Q: The target is an acyl carrier protein from Streptomyces: MNAAEVVNALLVQRFGVALADVTDETPLRTLRIDSLALEELRVLIEDQLDIDLEEVPLTPRDTVGRLVAAVNGMVPA

The starting design is an 81-residue minibinder: SLERSYKKEMRPALLDFIAYMYELKDLVRAGRMSVEEVQRKGNERLAKLAEEWRDHPKGPRLIRTAQSMVKSVARDLRAEQ

Here is the predicted structure of the unmutated complex.
Amino acid sequence: MNAAEVVNALLVQRFGVALADVTDETPLRTLRIDSLALEELRVLIEDQLDIDLEEVPLTPRDTVGRLVAAVNGMVPA
Amino acid sequence: SLERSYKKEMRPALLDFIAYMYELKDLVRAGRMSVEEVQRKGNERLAKLAEEWRDHPKGPRLIRTAQSMVKSVARDLRAEQ
């Protein structure tokens, strides 16, 4: 699966997000993803894609689109 | 390698810490615990993790992440009150 598919699946399956409510400009905190939830999301993404996100600066104020882009940048070509 | 060891051994420990922090957040939201007590209990659990992983090359990364989580949780809860 690509970065967008992994992120969207986790948002739906783990965090109960309705994708109809989501655009690239949607801030994560408006999806009820606070700082702790974002840290859990990071760990789950790292596990599923076998990547390391430690150096990727993200907060709940960041958008879904920014998260997907950051994750995609860490996936090997 | 160190990356493989991190994934197999330390990531589950970090997920367990996250689950604990969720339980503490729920107690505050239910009116059964203060934010100050969350910080104290979070830091107690963190100290146990620090001891368990003190000799592991990636132990500092785990502790840095958990410390950030305790601080962020406390900040978020205070903003709700």
């Amino acid at each position: 699966m690509n970065a967008a598919e992994v992120v969207n699946a986790l948002l739906v399956q783990r965090f109960g997000v309705a994708l109809a409510d989501v655009t690239d400009e949607t801030p994560l905190r408006t999806l009820r993803i606070d700082s702790l939830a974002l840290e859990e999301l990071r760990v789950l993404i790292e596990d599923q894609l076998d990547i390391d996100l430690e150096e990727v600066p993200l907060t709940p104020r960041d958008t879904v689109g920014r998260l997907v882009a950051a994750v995609n940048g860490m996936v090997p070509a | 390698s160190l990356e493989r060891s991190y994934k197999k051994e330390m990531r589950p420990a970090l997920l367990d810490f996250i689950a604990y922090m969720y339980e503490l957040k729920d107690l505050v939201r239910a009116g059964r615990m203060s934010v100050e007590e969350v910080q104290r209990k979070g830091n107690e659990r963190l100290a146990k993790l620090a001891e368990e992983w003190r000799d592991h090359p990636k132990g500092p990364r785990l502790i840095r992440t958990a410390q950030s989580m305790v601080k962020s949780v406390a900040r978020d809860l205070r903003a709700e009150q």

How does it sit on the target?

A: Binder helices 1 and 3 cover target L36 and V43, while binder lysines and arginines pair with the surrounding acidic residues. All structures and binding effects here are computed, and only experiments could confirm them.

Q: Binder D76, in helix 3, hydrogen-bonds to target S35 and lies near the like-charged target D34. How would D76E change engagement?

A: It is predicted to strengthen engagement, and becomes the baseline. E76 keeps those interactions and also packs against S35, so its extra reach probably improves the fit.

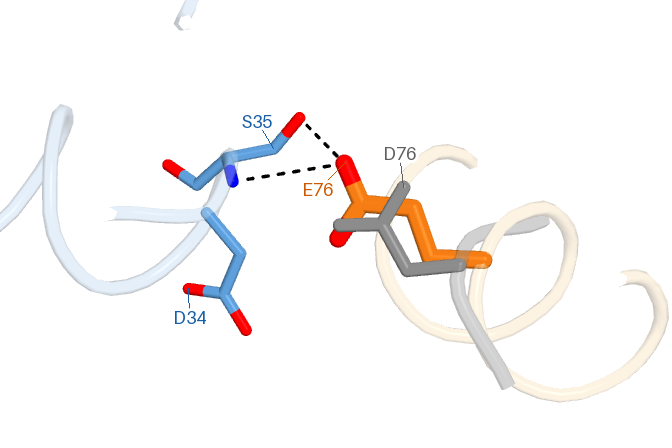
D76E beside target D34 and S35, with the old side chain gray, the new one orange and target residues blue. Only one of the repeated predictions is pictured each time, with dashes for its possible hydrogen bonds; the text goes by what most predictions agree on, which may be fewer bonds.

Q: Binder R11, in helix 1, forms a salt bridge with target D47. Is R11I a gain, a loss or neutral?

A: A large predicted gain, and it is carried forward. I11 rests against target V43 and D47, while binder K8 and R4 gain salt bridges to target D47 and D50, respectively. A branched hydrophobic residue seems to suit this spot, with neighbors taking over the charge pairing.

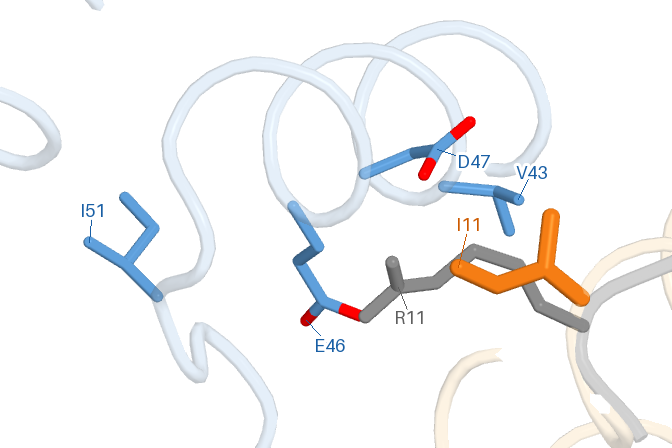
R11I with target V43, E46, D47 and I51.

Q: Binder Y22 touches target L36 and hydrogen-bonds to target E40. Does Y22R hurt binding?

A: No, predicted binding is essentially unchanged, so the baseline stays. R22 forms a salt bridge with E40, which may offset the lost ring contacts.

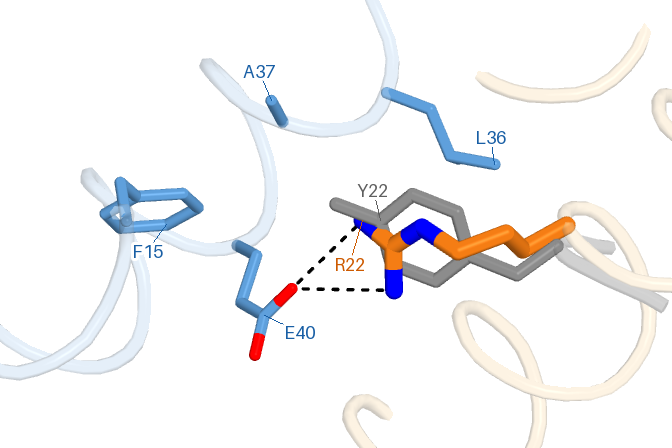
Y22R with target F15, L36, A37 and E40.

Q: Binder K8 pairs with target D47, and binder M69 lies against target L36 and E39. What impact do K8H and M69R have together?

A: Predicted binding strength decreases. H8 has no lasting contact, and R69 pairs with E39 but approaches the positive target R42. That repulsion could contribute, as could the salt bridges lost at binder positions 4, 8 and 61.

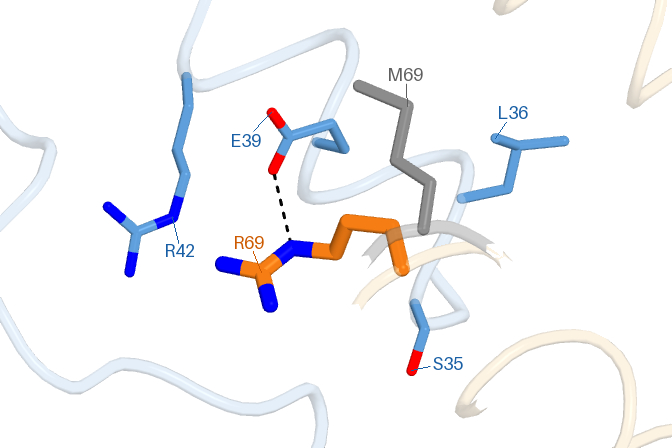
M69R with target S35, L36, E39 and R42.

Q: Binder K25 pairs with target D34 and touches target L36, while binder E76 hydrogen-bonds to target S35. How would K25M with E76Y change engagement?

A: It greatly weakens modelled engagement. Both new side chains only graze the target. Losing the polar links to D34 and S35 is a likely cause, though neither substitution can be singled out.

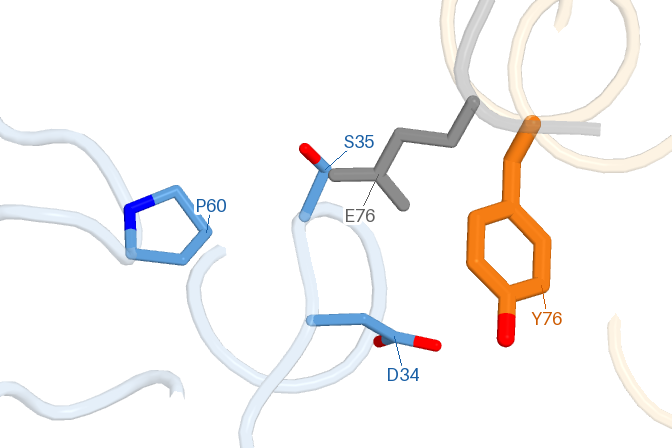
E76Y with target D34, S35 and P60.

Q: Y22F removes the binder hydroxyl that bonds to target E40. Gain, loss or neutral?

A: Neutral in the prediction, and Y22 stays. F22 contacts target L36 and A37, suggesting that the hydrogen bond is dispensable when the ring still packs.

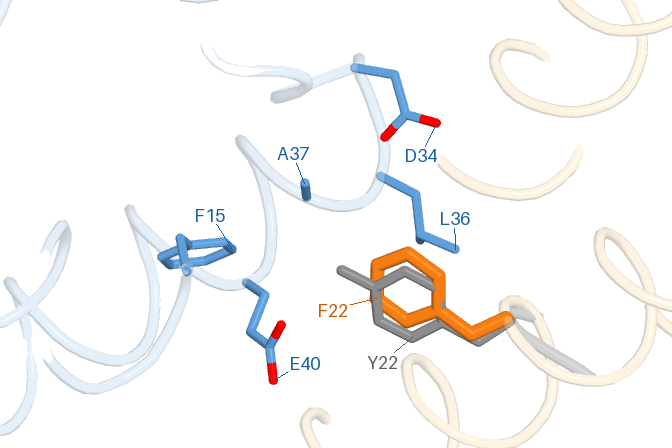
Y22F with target L36, A37 and E40.

Q: Binder I18 sits against target L36 and E40, and binder K8 pairs with target D47. Does K8H with I18K hurt binding?

A: Yes, predicted binding suffers badly. H8 hydrogen-bonds to D47 and K18 gains a salt bridge to E40, but binder Y22 loses its bond to E40 and binder L15 leaves target V43 and L44. A charge amid the hydrophobic contacts may cost more than it returns, although I18K is not isolated here.

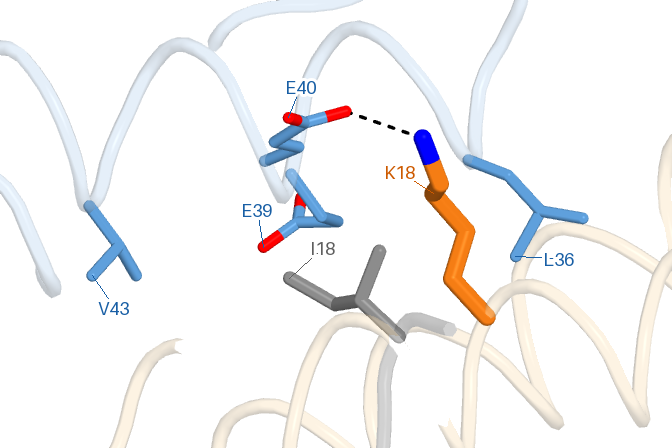
I18K with target L36, E39, E40 and V43.

Q: Binder M21 contacts target L36. What does M21V do to binding strength?

A: It is expected to decrease. V21 still touches L36, so the contacts alone do not explain this; perhaps the shorter side chain covers it less fully.

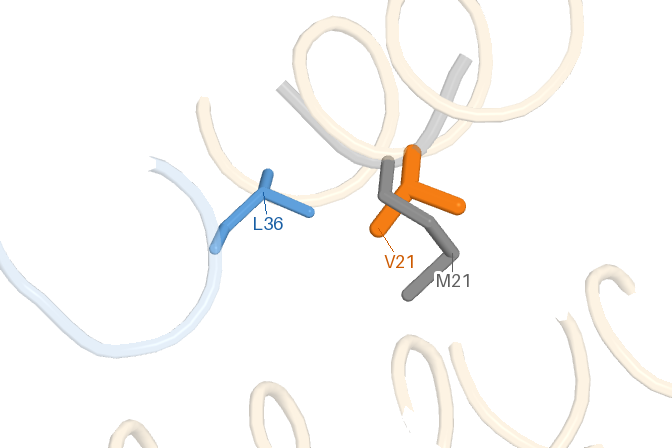
M21V beside target L36.

Q: Binder K7 touches target E46 and hydrogen-bonds to the backbone of target I51, while binder R64 pairs with target E54. How would K7E with R64T change engagement?

A: Predicted engagement is much weaker. Neither new residue holds a contact, and binder I11 and L15 slip off target V43, despite new polar links nearby. Making the binder more negative opposite an acidic surface plausibly accounts for this.

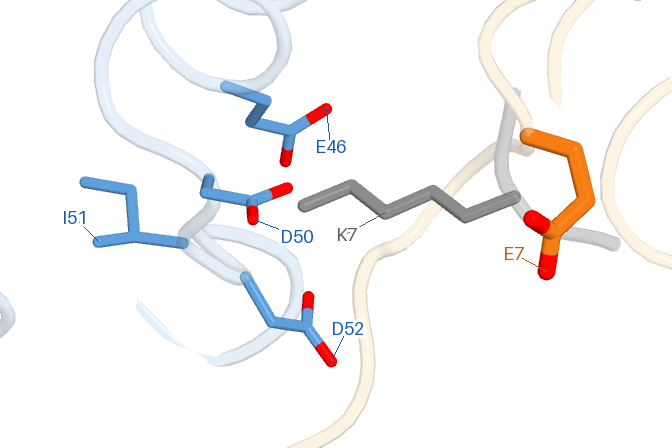
K7E with target E46, D50, I51 and D52.

Q: Binder Y22 and M69 both touch target L36, and also meet target E40 and E39, respectively. How would you label Y22M with M69N?

A: A large predicted loss. The binder shifts, with M22 only brushing target R14 and N69 hydrogen-bonding to E40. Changing two packing residues at once may unseat it.

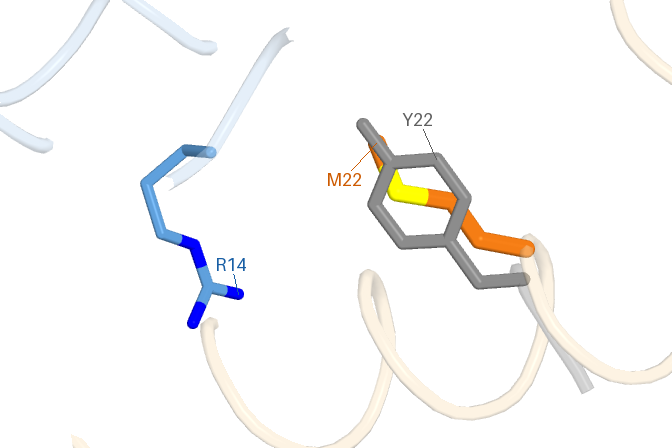
Y22M near target R14, with the old binder laid onto the new pose.

Q: Binder K8 pairs with target D47, and binder M21 covers target L36. Does K8Y with M21S hurt binding?

A: Yes, it is predicted to hurt. S21 still touches L36, but Y8 has no stable partner and binder R29 loses its salt bridge to target D34. The lost charge pairs could matter, as could shortening residue 21, which would agree with M21V.

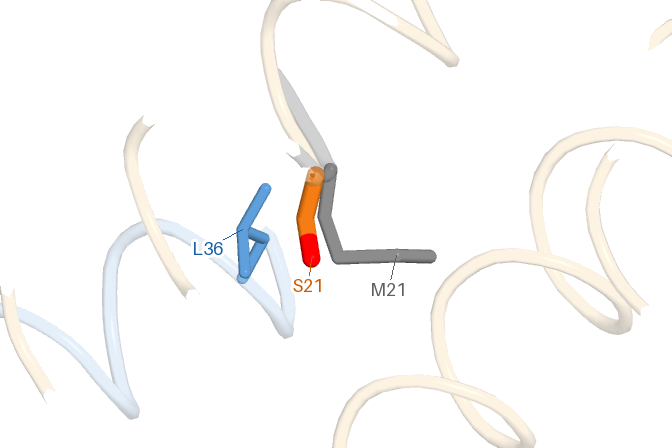
M21S beside target L36.

Q: Binder K58, in helix 3, makes no lasting target contact. What is the impact of K58E?

A: Computed binding strength decreases. E58 has no target partner either, so contacts offer no explanation. Long-range repulsion from the acidic target is one possibility.

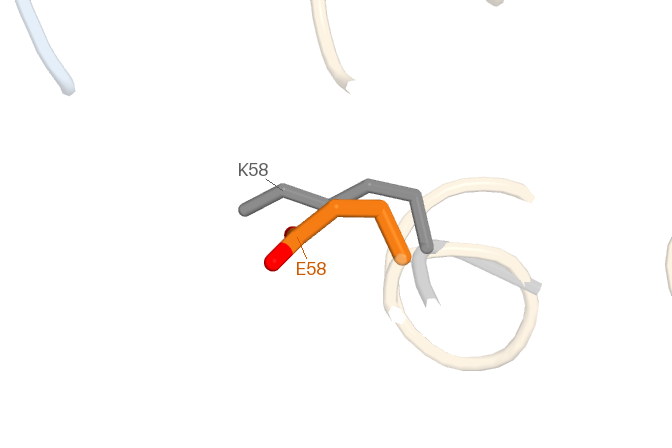
K58E, with no target residue close enough to draw.

Q: Binder R61 forms salt bridges with target E46, D52 and E54, while binder S72 grazes target S35. How would R61Y with S72N change engagement?

A: Predicted engagement is about the same, and the variant is not kept. Y61 rests on E54 and N72 on S35. Binder K7 picks up E46 and D52, possibly compensating for the arginine.

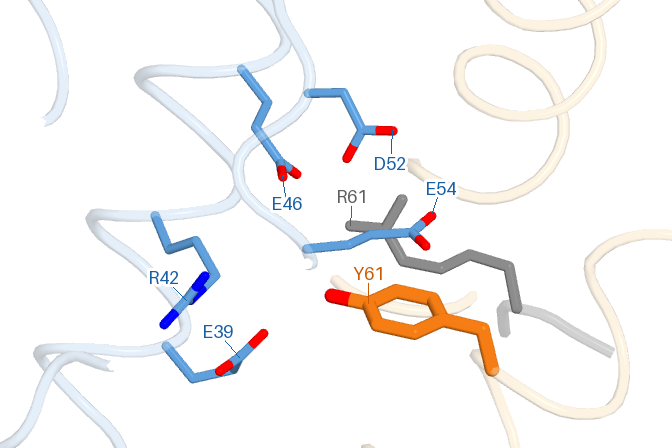
R61Y with target E46, D52 and E54.

Q: Binder R61 has those same acidic partners, and binder T65 lightly touches target E39. Is R61K with T65G a gain, a loss or neutral?

A: A predicted loss. K61 keeps target D52 and E54, binder K7 takes over target E46, and G65 makes no steady contact. Glycine may destabilize helix 3, but this pair cannot establish that.

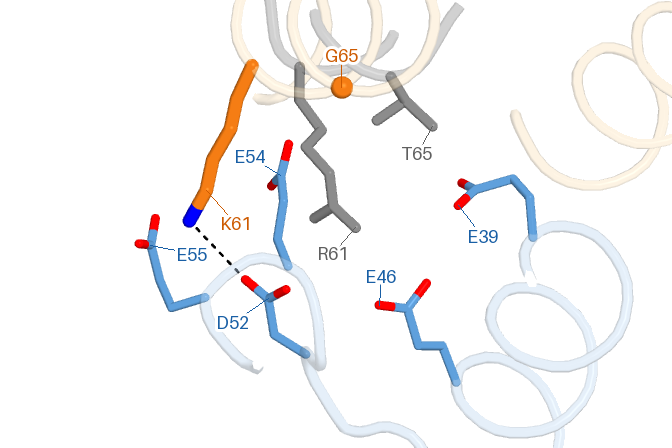
R61K and T65G with target E39, E46, D52 and E54.

Q: Binder E36, in helix 2, lies outside the interface. Does E36D hurt binding?

A: No, modelled binding is essentially unchanged, and the baseline stands. D36 keeps the charge and stays clear of the target, which is probably why.

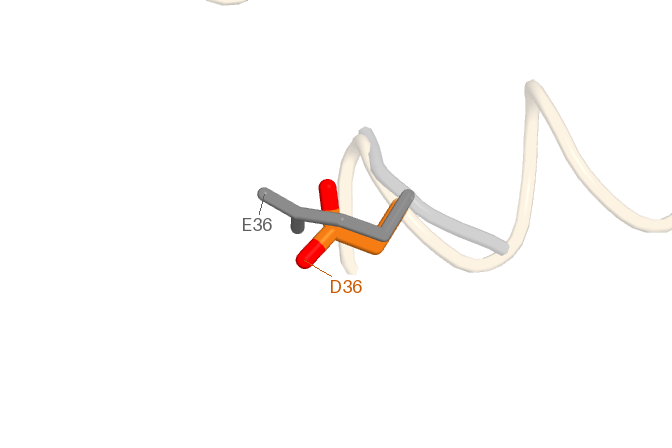
E36D, with no target residue close enough to draw.

Q: Binder I11 meets target V43 and D47, and binder E76 bonds to target S35. How does I11M with E76Q affect binding strength?

A: Predicted strength falls sharply. M11 keeps its partners, but binder L15 loses target V43 and L44. Q76 touches target D34 and gives up the S35 hydrogen bonds. Either disturbance could be responsible.

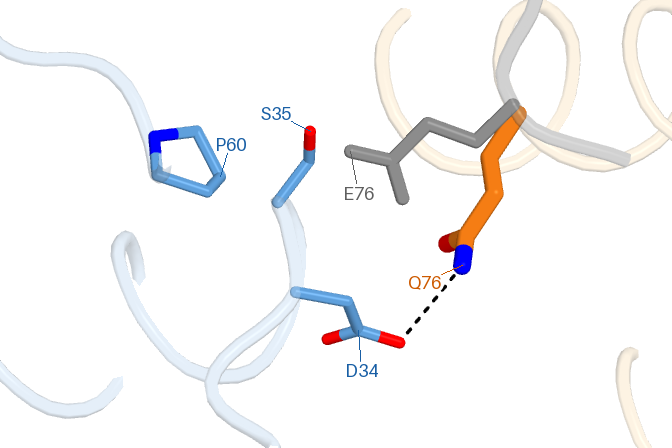
E76Q with target D34, S35 and P60.

Q: Binder M69 lies against target L36 and E39, and binder S72 just reaches target S35. How would M69I with S72N change engagement?

A: It strengthens predicted engagement, and both substitutions join the baseline. I69 keeps only E39, N72 packs against S35, binder I18 and T65 settle onto E39, and binder K7 pairs with target E46. A closer fit seems likely, though neither substitution appears alone.

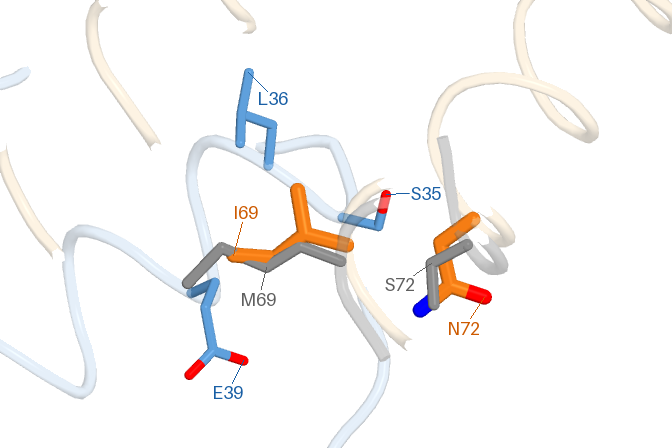
M69I and S72N with target S35, L36 and E39.

Q: In this baseline, binder R61 pairs with target E46 and D52 and touches target E54. Is R61E a gain, a loss or neutral?

A: It is predicted to be neutral, so R61 stays. E61 sits near those like charges, but binder K7 gains a salt bridge to D52, which may compensate, much as in the R61Y variant.

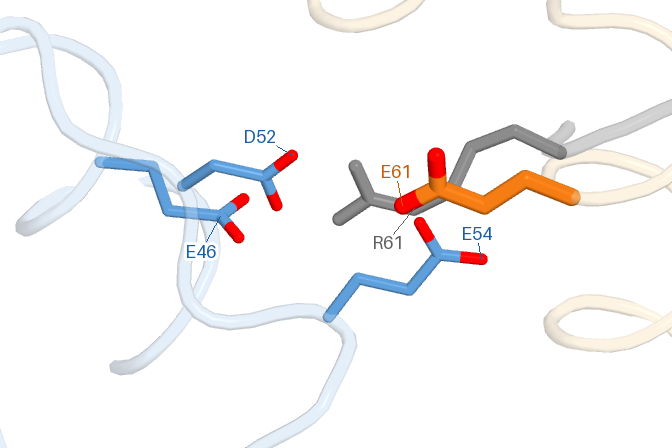
R61E with target E46, D52 and E54.

Q: Which design ranks best overall?

A: The variant with R11I, M69I, S72N and D76E, which has a confidently modelled interface and is predicted to bind far better than the start: SLERSYKKEMIPALLDFIAYMYELKDLVRAGRMSVEEVQRKGNERLAKLAEEWRDHPKGPRLIRTAQSIVKNVARELRAEQ

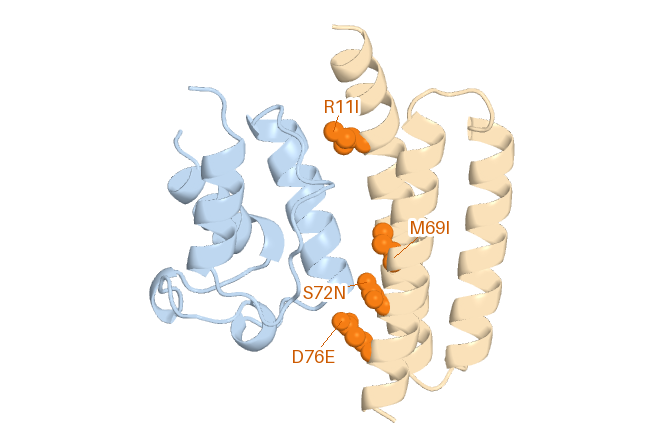
The final complex, with the target pale blue, the binder pale orange and side chains that differ from the start as orange spheres.

Q: What does this target want from a binder?

A: The predictions favor a hydrophobic strip on binder helix 1, made of I11, L14, L15, I18 and M21, over target L36, V43 and L44. Isoleucine at 11 gives the largest single gain, and methionine beats valine at 21. On helix 3, they favor E76 hydrogen-bonding to target S35, with I69 and N72 together packing against target E39 and S35.

Around that core, they favor positive binder residues at 7, 8, 25 and 64 facing the target's acids, although that evidence comes from paired substitutions. Binder positions 22 and 61 are more tolerant. The predictions argue against charge at 11 and glutamate at 58 and, less certainly, against lysine at 18, glycine at 65, arginine or asparagine at 69, and giving up the hydrogen bonds from 76.